# Reshaping a nanobody against a Morganella Sel1 repeat protein

The starting design is a 120-residue nanobody (VHH) set against a largely helical surface of its target, a Sel1 repeat family protein from Morganella. The effects discussed here are plausible but untested, since both structures and outcomes are computed rather than measured.

Target sequence: MQNIELLNIKAIQGETNAQFLLGTLYLTGRYGVKKDIEKGKYYLRIAAGKGDSDAKRFLALQYYNEKDYIEFLTLFYEYCRDIIEQSAE

Starting nanobody: EVQLVESGGGLVQPGGSLRLSCAASGFTFRFYAIAWFRQAPGKEREFVAESIRPDATIYGASVVGRFTMSRDDSKNTVYLQMNSLRAEDTAVYYCAALRQGSPDEEPPYWGQGTLVTVSS

Structure prediction before any mutation:
């Protein structure tokens, strides 16, 4: 799919929204993207490291599904802090 | 319960523009990805666009560069701005919703559709 190719280019260039979107597509395997959990996590970790709160939430859900509860709680705590800080502004 | 209501369809000439709307209710809009699909007579349903969140949207290859999807979480509404319309864009356009991060390929919730006809 041509849009996936452009998305890959933007993600390599460091666009956080592209990294988030590509990560979610690899986690779910939608729109012709072959499901690849490790690639999904890879891109979501990059986006989360840049402060993308939804990337933290998606990673947390994935770790919960894998029963990696320490990683889940760590990310979920960070997500909740982000939401509280965004609301306080 | 869950409702998705499309509007804005109609008859338009080639090269023209239309803006579709999809008003959603019955779920926490922020946690759902919203997508547009279309189905022309005698053809399989085709993915058009999906907005996971306001600044994270993906488009089908047949519409990229011509269609722009936008999302207004304050109004529980998504929009599809369709420019440079062609005869092959004639279809019933459906709004659909699925929980963000769901592994399901097919959305569980669908609107009734709105007809777009591109004809001279």
């Amino acid at each position: 799919m041509q849009n996936i190719e452009l998305l890959n280019i933007k993600a390599i260039q460091g666009e956080t929204n592209a990294q988030f979107l590509l990560g979610t597509l690899y986690l779910t395997g939608r729109y012709g993207v072959k499901k690849d959990i490790e690639k999904g996590k890879y891109y979501l970790r990059i986006a989360a490291g840049k402060g993308d709160s939804d990337a933290k939430r998606f990673l947390a859900l994935q770790y919960y599904n894998e029963k990696d509860y320490i990683e889940f709680l760590t990310l979920f705590y960070e997500y909740c802090r982000d939401i509280i800080e965004q609301s306080a502004e | 319960e869950v409702q998705l209501v499309e509007s804005g369809g109609g008859l338009v000439q080639p090269g023209g523009s239309l803006r579709l709307s999809c008003a959603a209710s019955g779920f926490t809009f922020r946690f759902y990805a919203i997508a547009w699909f279309r189905q022309a007579p005698g053809k399989e349903r085709e993915f058009v666009a999906e907005s996971i969140r306001p600044d994270a949207t993906i488009y089908g290859a047949s519409v990229v560069g011509r269609f722009t999807m936008s999302r207004d979480d304050s109004k529980n509404t998504v929009y599809l701005q369709m420019n440079s319309l062609r005869a092959e864009d004639t279809a019933v356009y459906y709004c659909a919703a699925l929980r963000q991060g769901s592994p399901d390929e097919e959305p569980p919730y669908w609107g009734q559709g709105t007809l777009v006809t591109v004809s001279s």

Residues are numbered sequentially along each chain, not by an antibody scheme. CDR2 supplies much of the interface: binder I52 and A56 lie against target F20, R53 pairs with target D52 and D54, and E50 engages a target loop carrying R30 and Y31. In CDR1, binder R30 forms a salt bridge with target D54, and F31 rests on target R57. In CDR3, binder L98 and Q100 reach target R30 and F58, respectively.

Each mutant is built on the best design so far and compared with it. All substitutions are in the binder.

## 1. A33→D, T57→I and I58→V

In CDR1, A33 has no lasting contact with the target. In CDR2, T57 grazes target L21, while I58 lies against target N3 and Y31.

The mutant is predicted to bind more tightly, and all three substitutions are carried forward. D33 forms a salt bridge with target R30, V58 settles against target L25, and I57 still only grazes L21. Binder I52 also gains contact with target F58. Both charge pairing and better nonpolar packing could contribute, but their shares cannot be separated.

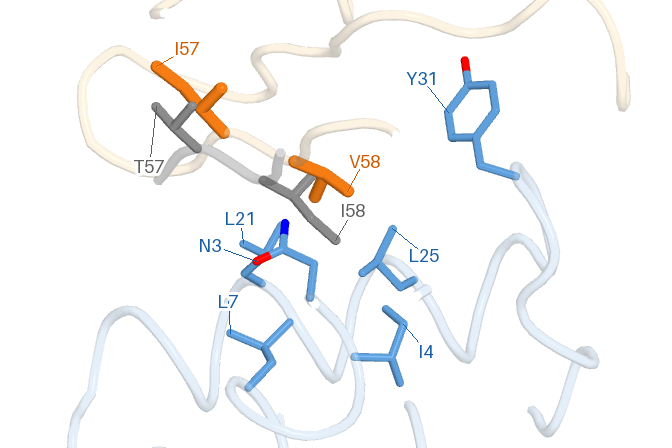
I58→V and T57→I near target N3, L21, L25 and Y31, with old side chains in gray, new ones in orange and target residues in blue. Each close-up shows one of several predicted models, with close polar atoms joined by dashes; the text goes by what most predictions agree on, which may be fewer bonds.

## 2. R30→H, F31→K and A56→I

Binder R30 pairs with target D54, although it lies near the like charge of target R57. F31 rests on that arginine, and A56 fits against target F20 and L21.

Predicted binding is far weaker, and the model cannot place the mutant with confidence. A mostly neutral histidine could forfeit the salt bridge, lysine could repel target R57, and isoleucine could crowd the helix. Any of these might be responsible.

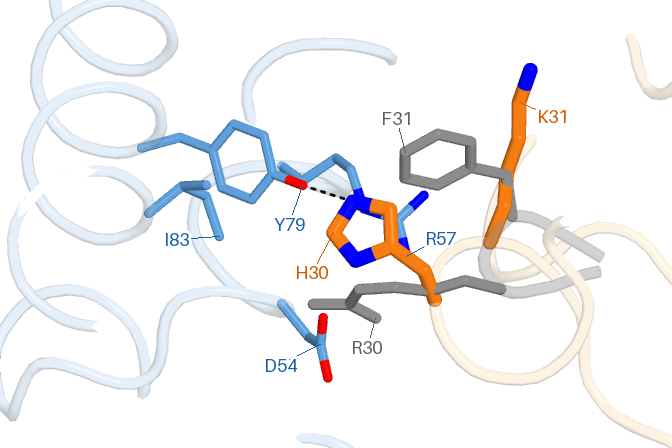
R30→H and F31→K beside target D54, R57 and Y79.

## 3. D33→E, A35→S and R53→L

D33 pairs with target R30, and A35 brushes target Y31. In CDR2, R53 forms salt bridges with target D52 and D54, hydrogen-bonds to N17 and lies against F20.

This mutant is expected to be a much weaker binder, and no reliable arrangement of the complex emerges. Leucine cannot reproduce the polar interactions of R53, making it the chief suspect, though the other substitutions may contribute.

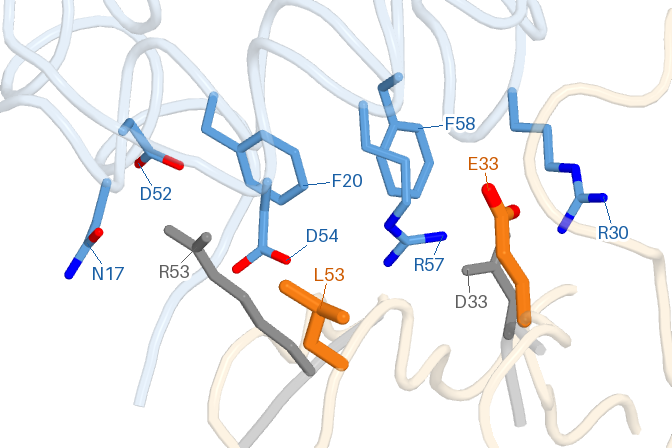
R53→L and D33→E with target N17, F20, R30, D52 and D54.

## 4. I52→V

I52 in CDR2 sits against target F20, T24 and F58. Valine keeps its branched, nonpolar character but is one carbon smaller.

The substitution is predicted to stabilize the complex and joins the best design so far. V52 retains target F20 and F58 and exchanges T24 for L21. The smaller side chain probably fits this hydrophobic patch more comfortably.

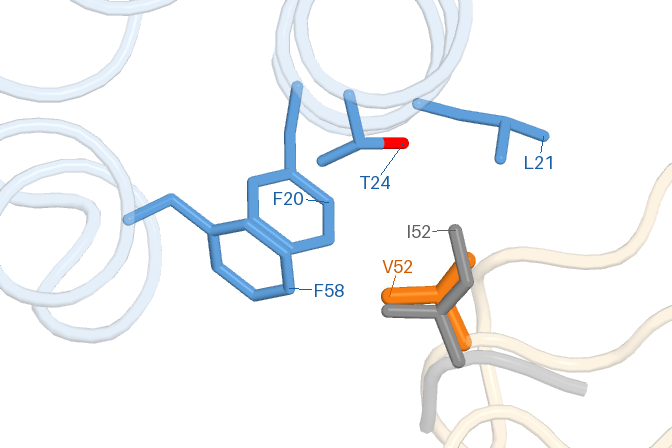
I52→V among target F20, L21, T24 and F58.

## 5. F31→Y, D33→R and E105→K

F31 lies on target R57. With V52 in place, D33 has no steady partner, and E105 in CDR3 only skims target R30.

Predicted binding is sharply reduced. Y31 of the binder stays on target R57, and K105 makes a backbone hydrogen bond with target R30. R33 hydrogen-bonds to target T24 but brings a positive charge close to target R30. That repulsion plausibly outweighs the new bonds, although no substitution is isolated here.

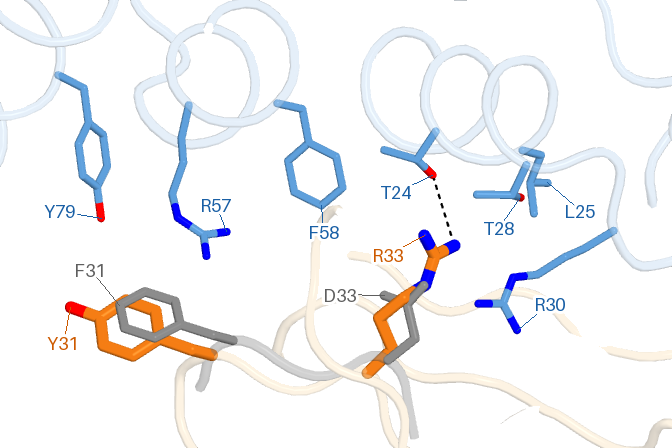
D33→R and F31→Y near target T24, R30 and R57.

## 6. D33→T

Threonine removes the negative charge from D33, which currently makes no persistent target contact.

Predicted binding is essentially unchanged, so D33 stays. T33 lightly touches target R30, while binder L98 loses its packing there. An acid appears dispensable at position 33 in this setting.

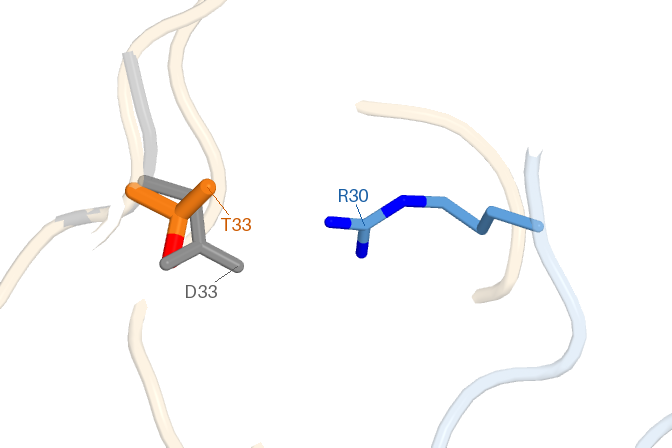
D33→T beside target R30.

## 7. R30→Y, F31→Y and A56→G

These positions hold the binder's R30 salt bridge to target D54, the F31 ring on target R57, and the A56 methyl against target F20 and L21.

The mutant is predicted to bind far more weakly. Y30 offers target D54 a hydrogen bond but no countercharge, and binder Y31 remains on R57. G56 merely brushes target N17 and L21, and binder L98 leaves target R30. Lost charge pairing and poorer packing are both reasonable explanations.

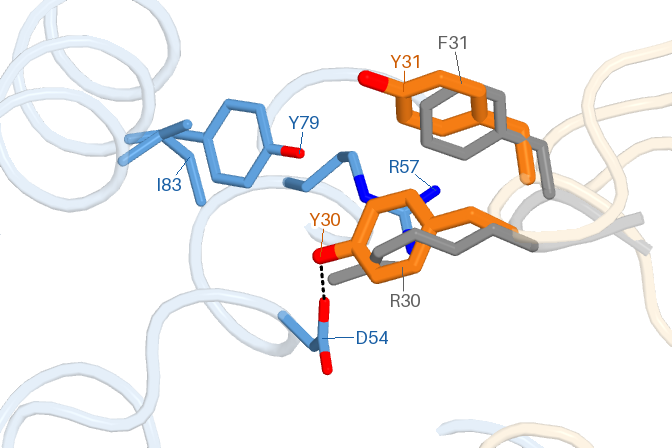
R30→Y and F31→Y near target D54, R57 and Y79.

## 8. A35→M, E50→G and D55→N

A35 only grazes target Y31. In CDR2, E50 packs against and hydrogen-bonds to that tyrosine while pairing with target R30, and D55 touches and hydrogen-bonds to target N17.

Predicted binding is about the same, and none of the substitutions is kept. G50 gives up nearly all of the glutamate's contacts, but M35 now packs against target Y31 and binder D33 hydrogen-bonds to it. N55 has a backbone hydrogen bond with target N17, and V58 gains target L21. These new contacts may compensate for the loss of E50.

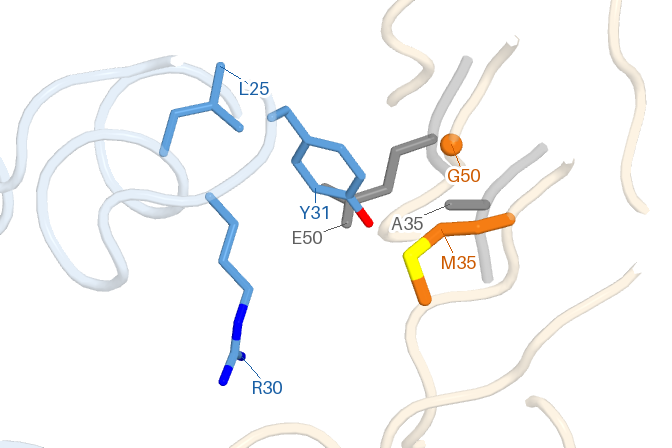
E50→G and A35→M with target L25, R30 and Y31.

## 9. R53→L

This substitution now appears alone, at the arginine that engages target N17, F20, D52 and D54.

It is predicted to destabilize the complex severely, leaving no dependable binding geometry. Leucine might cover target F20, but it cannot pair with the aspartates or hydrogen-bond to N17. This change alone would suffice to explain mutant 3.

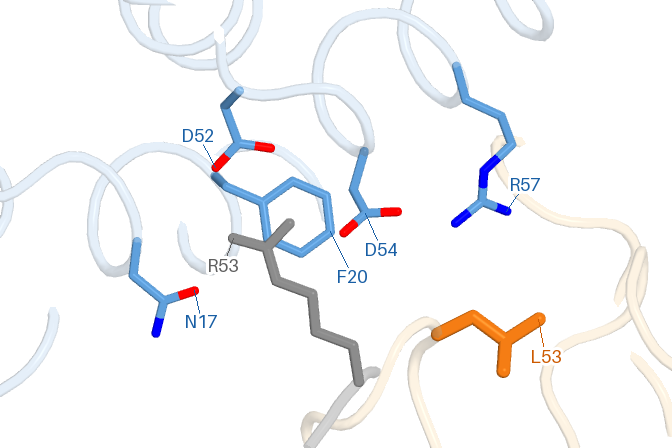
R53→L facing target N17, F20, D52 and D54.

## 10. E105→R

The charge is reversed at E105, which makes only glancing contact with target R30.

The mutant is expected to bind about as well, and E105 is retained. R105 likewise skims target R30, while binder L98 loses its contact there. Position 105 is probably too peripheral for charge to matter much, which shifts suspicion in mutant 5 toward its CDR1 substitutions.

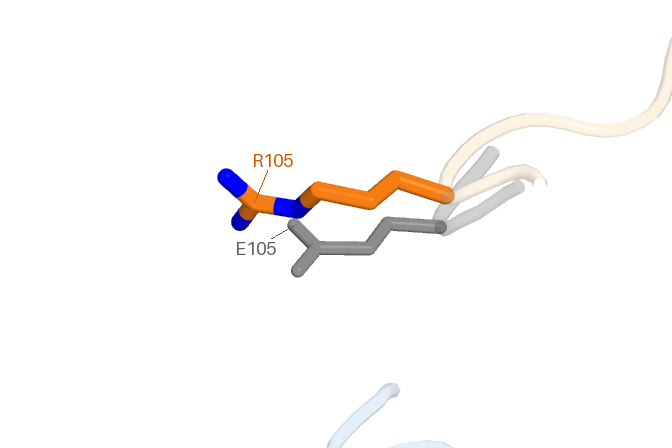
E105→R, with no target residue near enough to be drawn.

## 11. R30→L, D55→S and G101→K

Binder R30 pairs with target D54, and D55 hydrogen-bonds to target N17. G101 in CDR3 makes a backbone hydrogen bond with target N65.

Predicted binding is much weaker, and the nanobody's position becomes uncertain. Leucine cannot keep the salt bridge, and lysine may not fit where glycine approaches the helix. Every mutant lacking binder R30 has fared poorly, but each carries other substitutions, so its importance remains an inference.

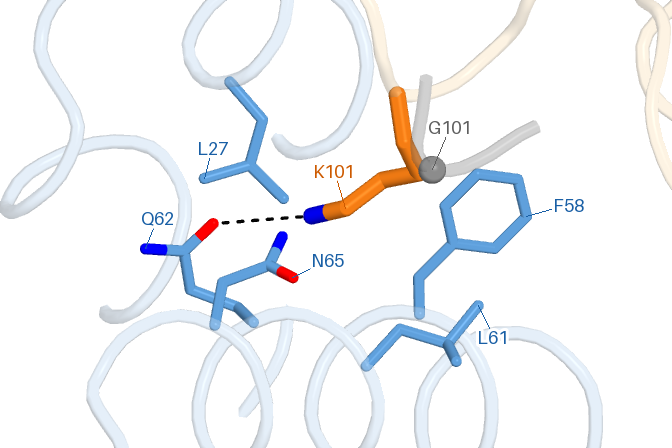
G101→K near target F58, L61, Q62 and N65.

## 12. D55→N

D55 lies against target N17 and hydrogen-bonds to it. Asparagine preserves its shape without the charge.

Predicted binding holds level, and the substitution is not adopted. N55 has a backbone hydrogen bond with target N17, while binder L98 slips off target R30. The negative charge at position 55 seems unnecessary.

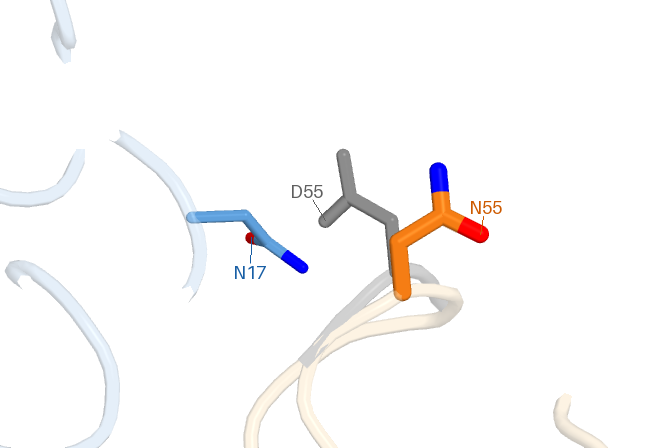
D55→N beside target N17.

## 13. E105→Q

A neutral amide replaces E105, at the fringe of target R30.

The mutant is predicted to bind neither more tightly nor more weakly, so glutamate remains. Q105 hydrogen-bonds to the backbone of target T28. An exposed bond like this may gain little over the bonds to water it replaces.

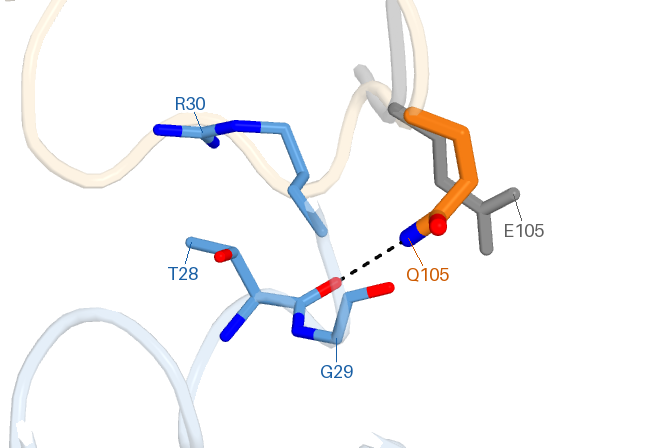
E105→Q near target T28, G29 and R30.

## 14. F31→H

The phenyl ring of F31, resting on target R57, becomes a smaller, more polar imidazole.

Predicted binding is reduced. H31 still lies against target R57, so the contacts alone do not explain the loss. Phenylalanine may offer the arginine a broader surface and a better cation–π interaction.

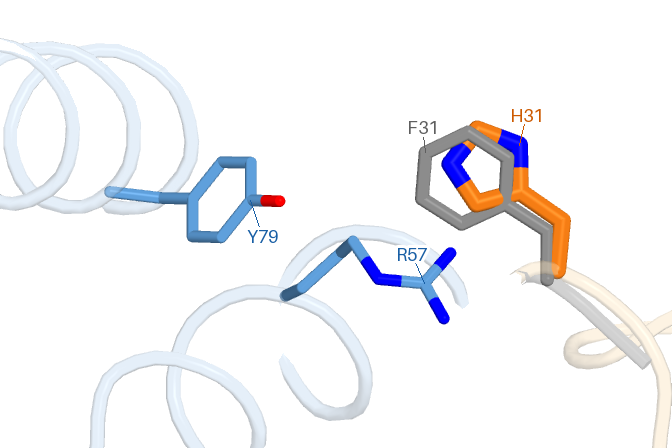
F31→H next to target R57 and Y79.

## 15. R53→D

An acid replaces the arginine that pairs with target D52 and D54 and contacts N17 and F20.

The mutant is expected to be a far weaker binder, and the model finds no convincing placement for it. Aspartate would bring negative charge to an already acidic patch. Together with R53→L, this suggests that the site needs a long, positive side chain.

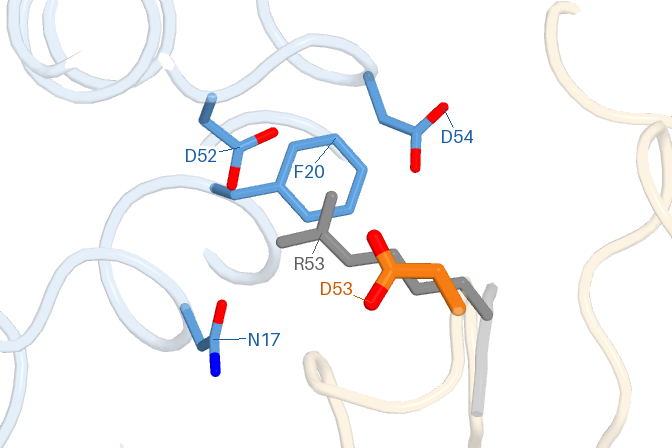
R53→D facing target N17, F20, D52 and D54.

## 16. L98→F

L98 in CDR3 packs against target R30, a contact that has lapsed in several mutants.

Predicted binding is improved, and the substitution is kept. F98 lies against the same arginine, where its flat ring probably provides broader packing and a cation–π interaction unavailable to leucine.

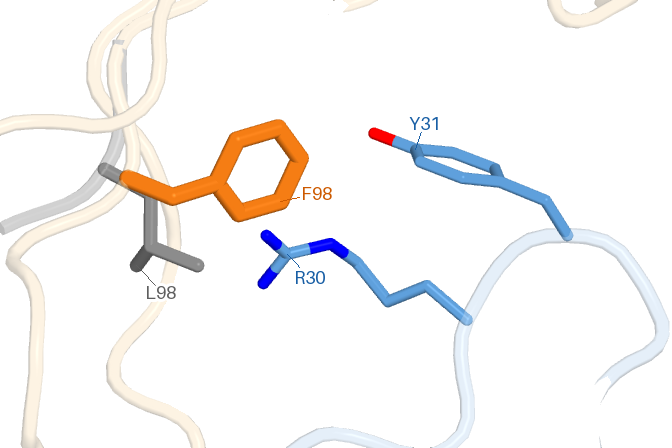
L98→F beside target R30 and Y31.

## The resulting design

The best design overall is mutant 16, carrying A33→D, I52→V, T57→I, I58→V and L98→F. It is predicted to bind much more tightly than the starting nanobody, with a confidently modelled interface. Here D33 again pairs with target R30, and V58 lies against target N3 and I4.

Final nanobody: EVQLVESGGGLVQPGGSLRLSCAASGFTFRFYDIAWFRQAPGKEREFVAESVRPDAIVYGASVVGRFTMSRDDSKNTVYLQMNSLRAEDTAVYYCAAFRQGSPDEEPPYWGQGTLVTVSS

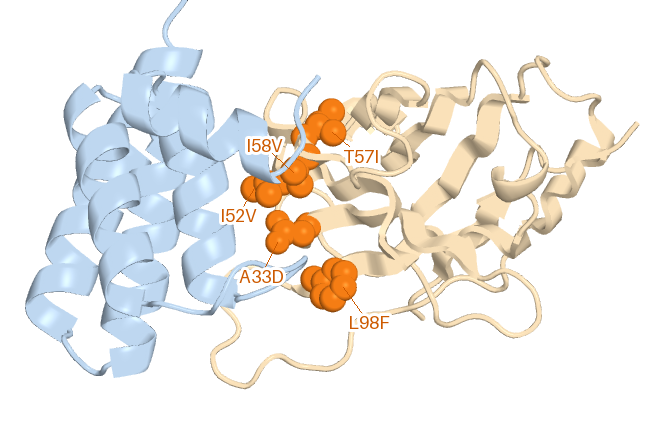
The whole final complex, with the target in pale blue, the binder in pale orange and side chains that differ from the start as orange spheres.

## What this target wants from a binder

The predictions favor positive charge facing the target's D52 and D54. Arginine at binder position 53 has the clearest support, while the case for arginine at 30 rests on combined substitutions. Against the target's own arginines they favor phenylalanine, at position 31 for R57 and at 98 for R30.

The hydrophobic patch of target F20, L21 and F58 suits compact nonpolar side chains: valine at binder position 52 and, less certainly, alanine at 56. Around target R30 and Y31, binder D33 and E50 supply complementary charge, though each can be replaced in some settings. Positions 55 and 105 tolerate the polar alternatives tried alone.

The predictions argue against leucine or aspartate at binder position 53, histidine at 31 and, tentatively, positive charge at 33. Added hydrogen bonds bring no reliable predicted gain, whereas closer attention to nonpolar fit and to the salt bridges on the acidic patch appears worthwhile.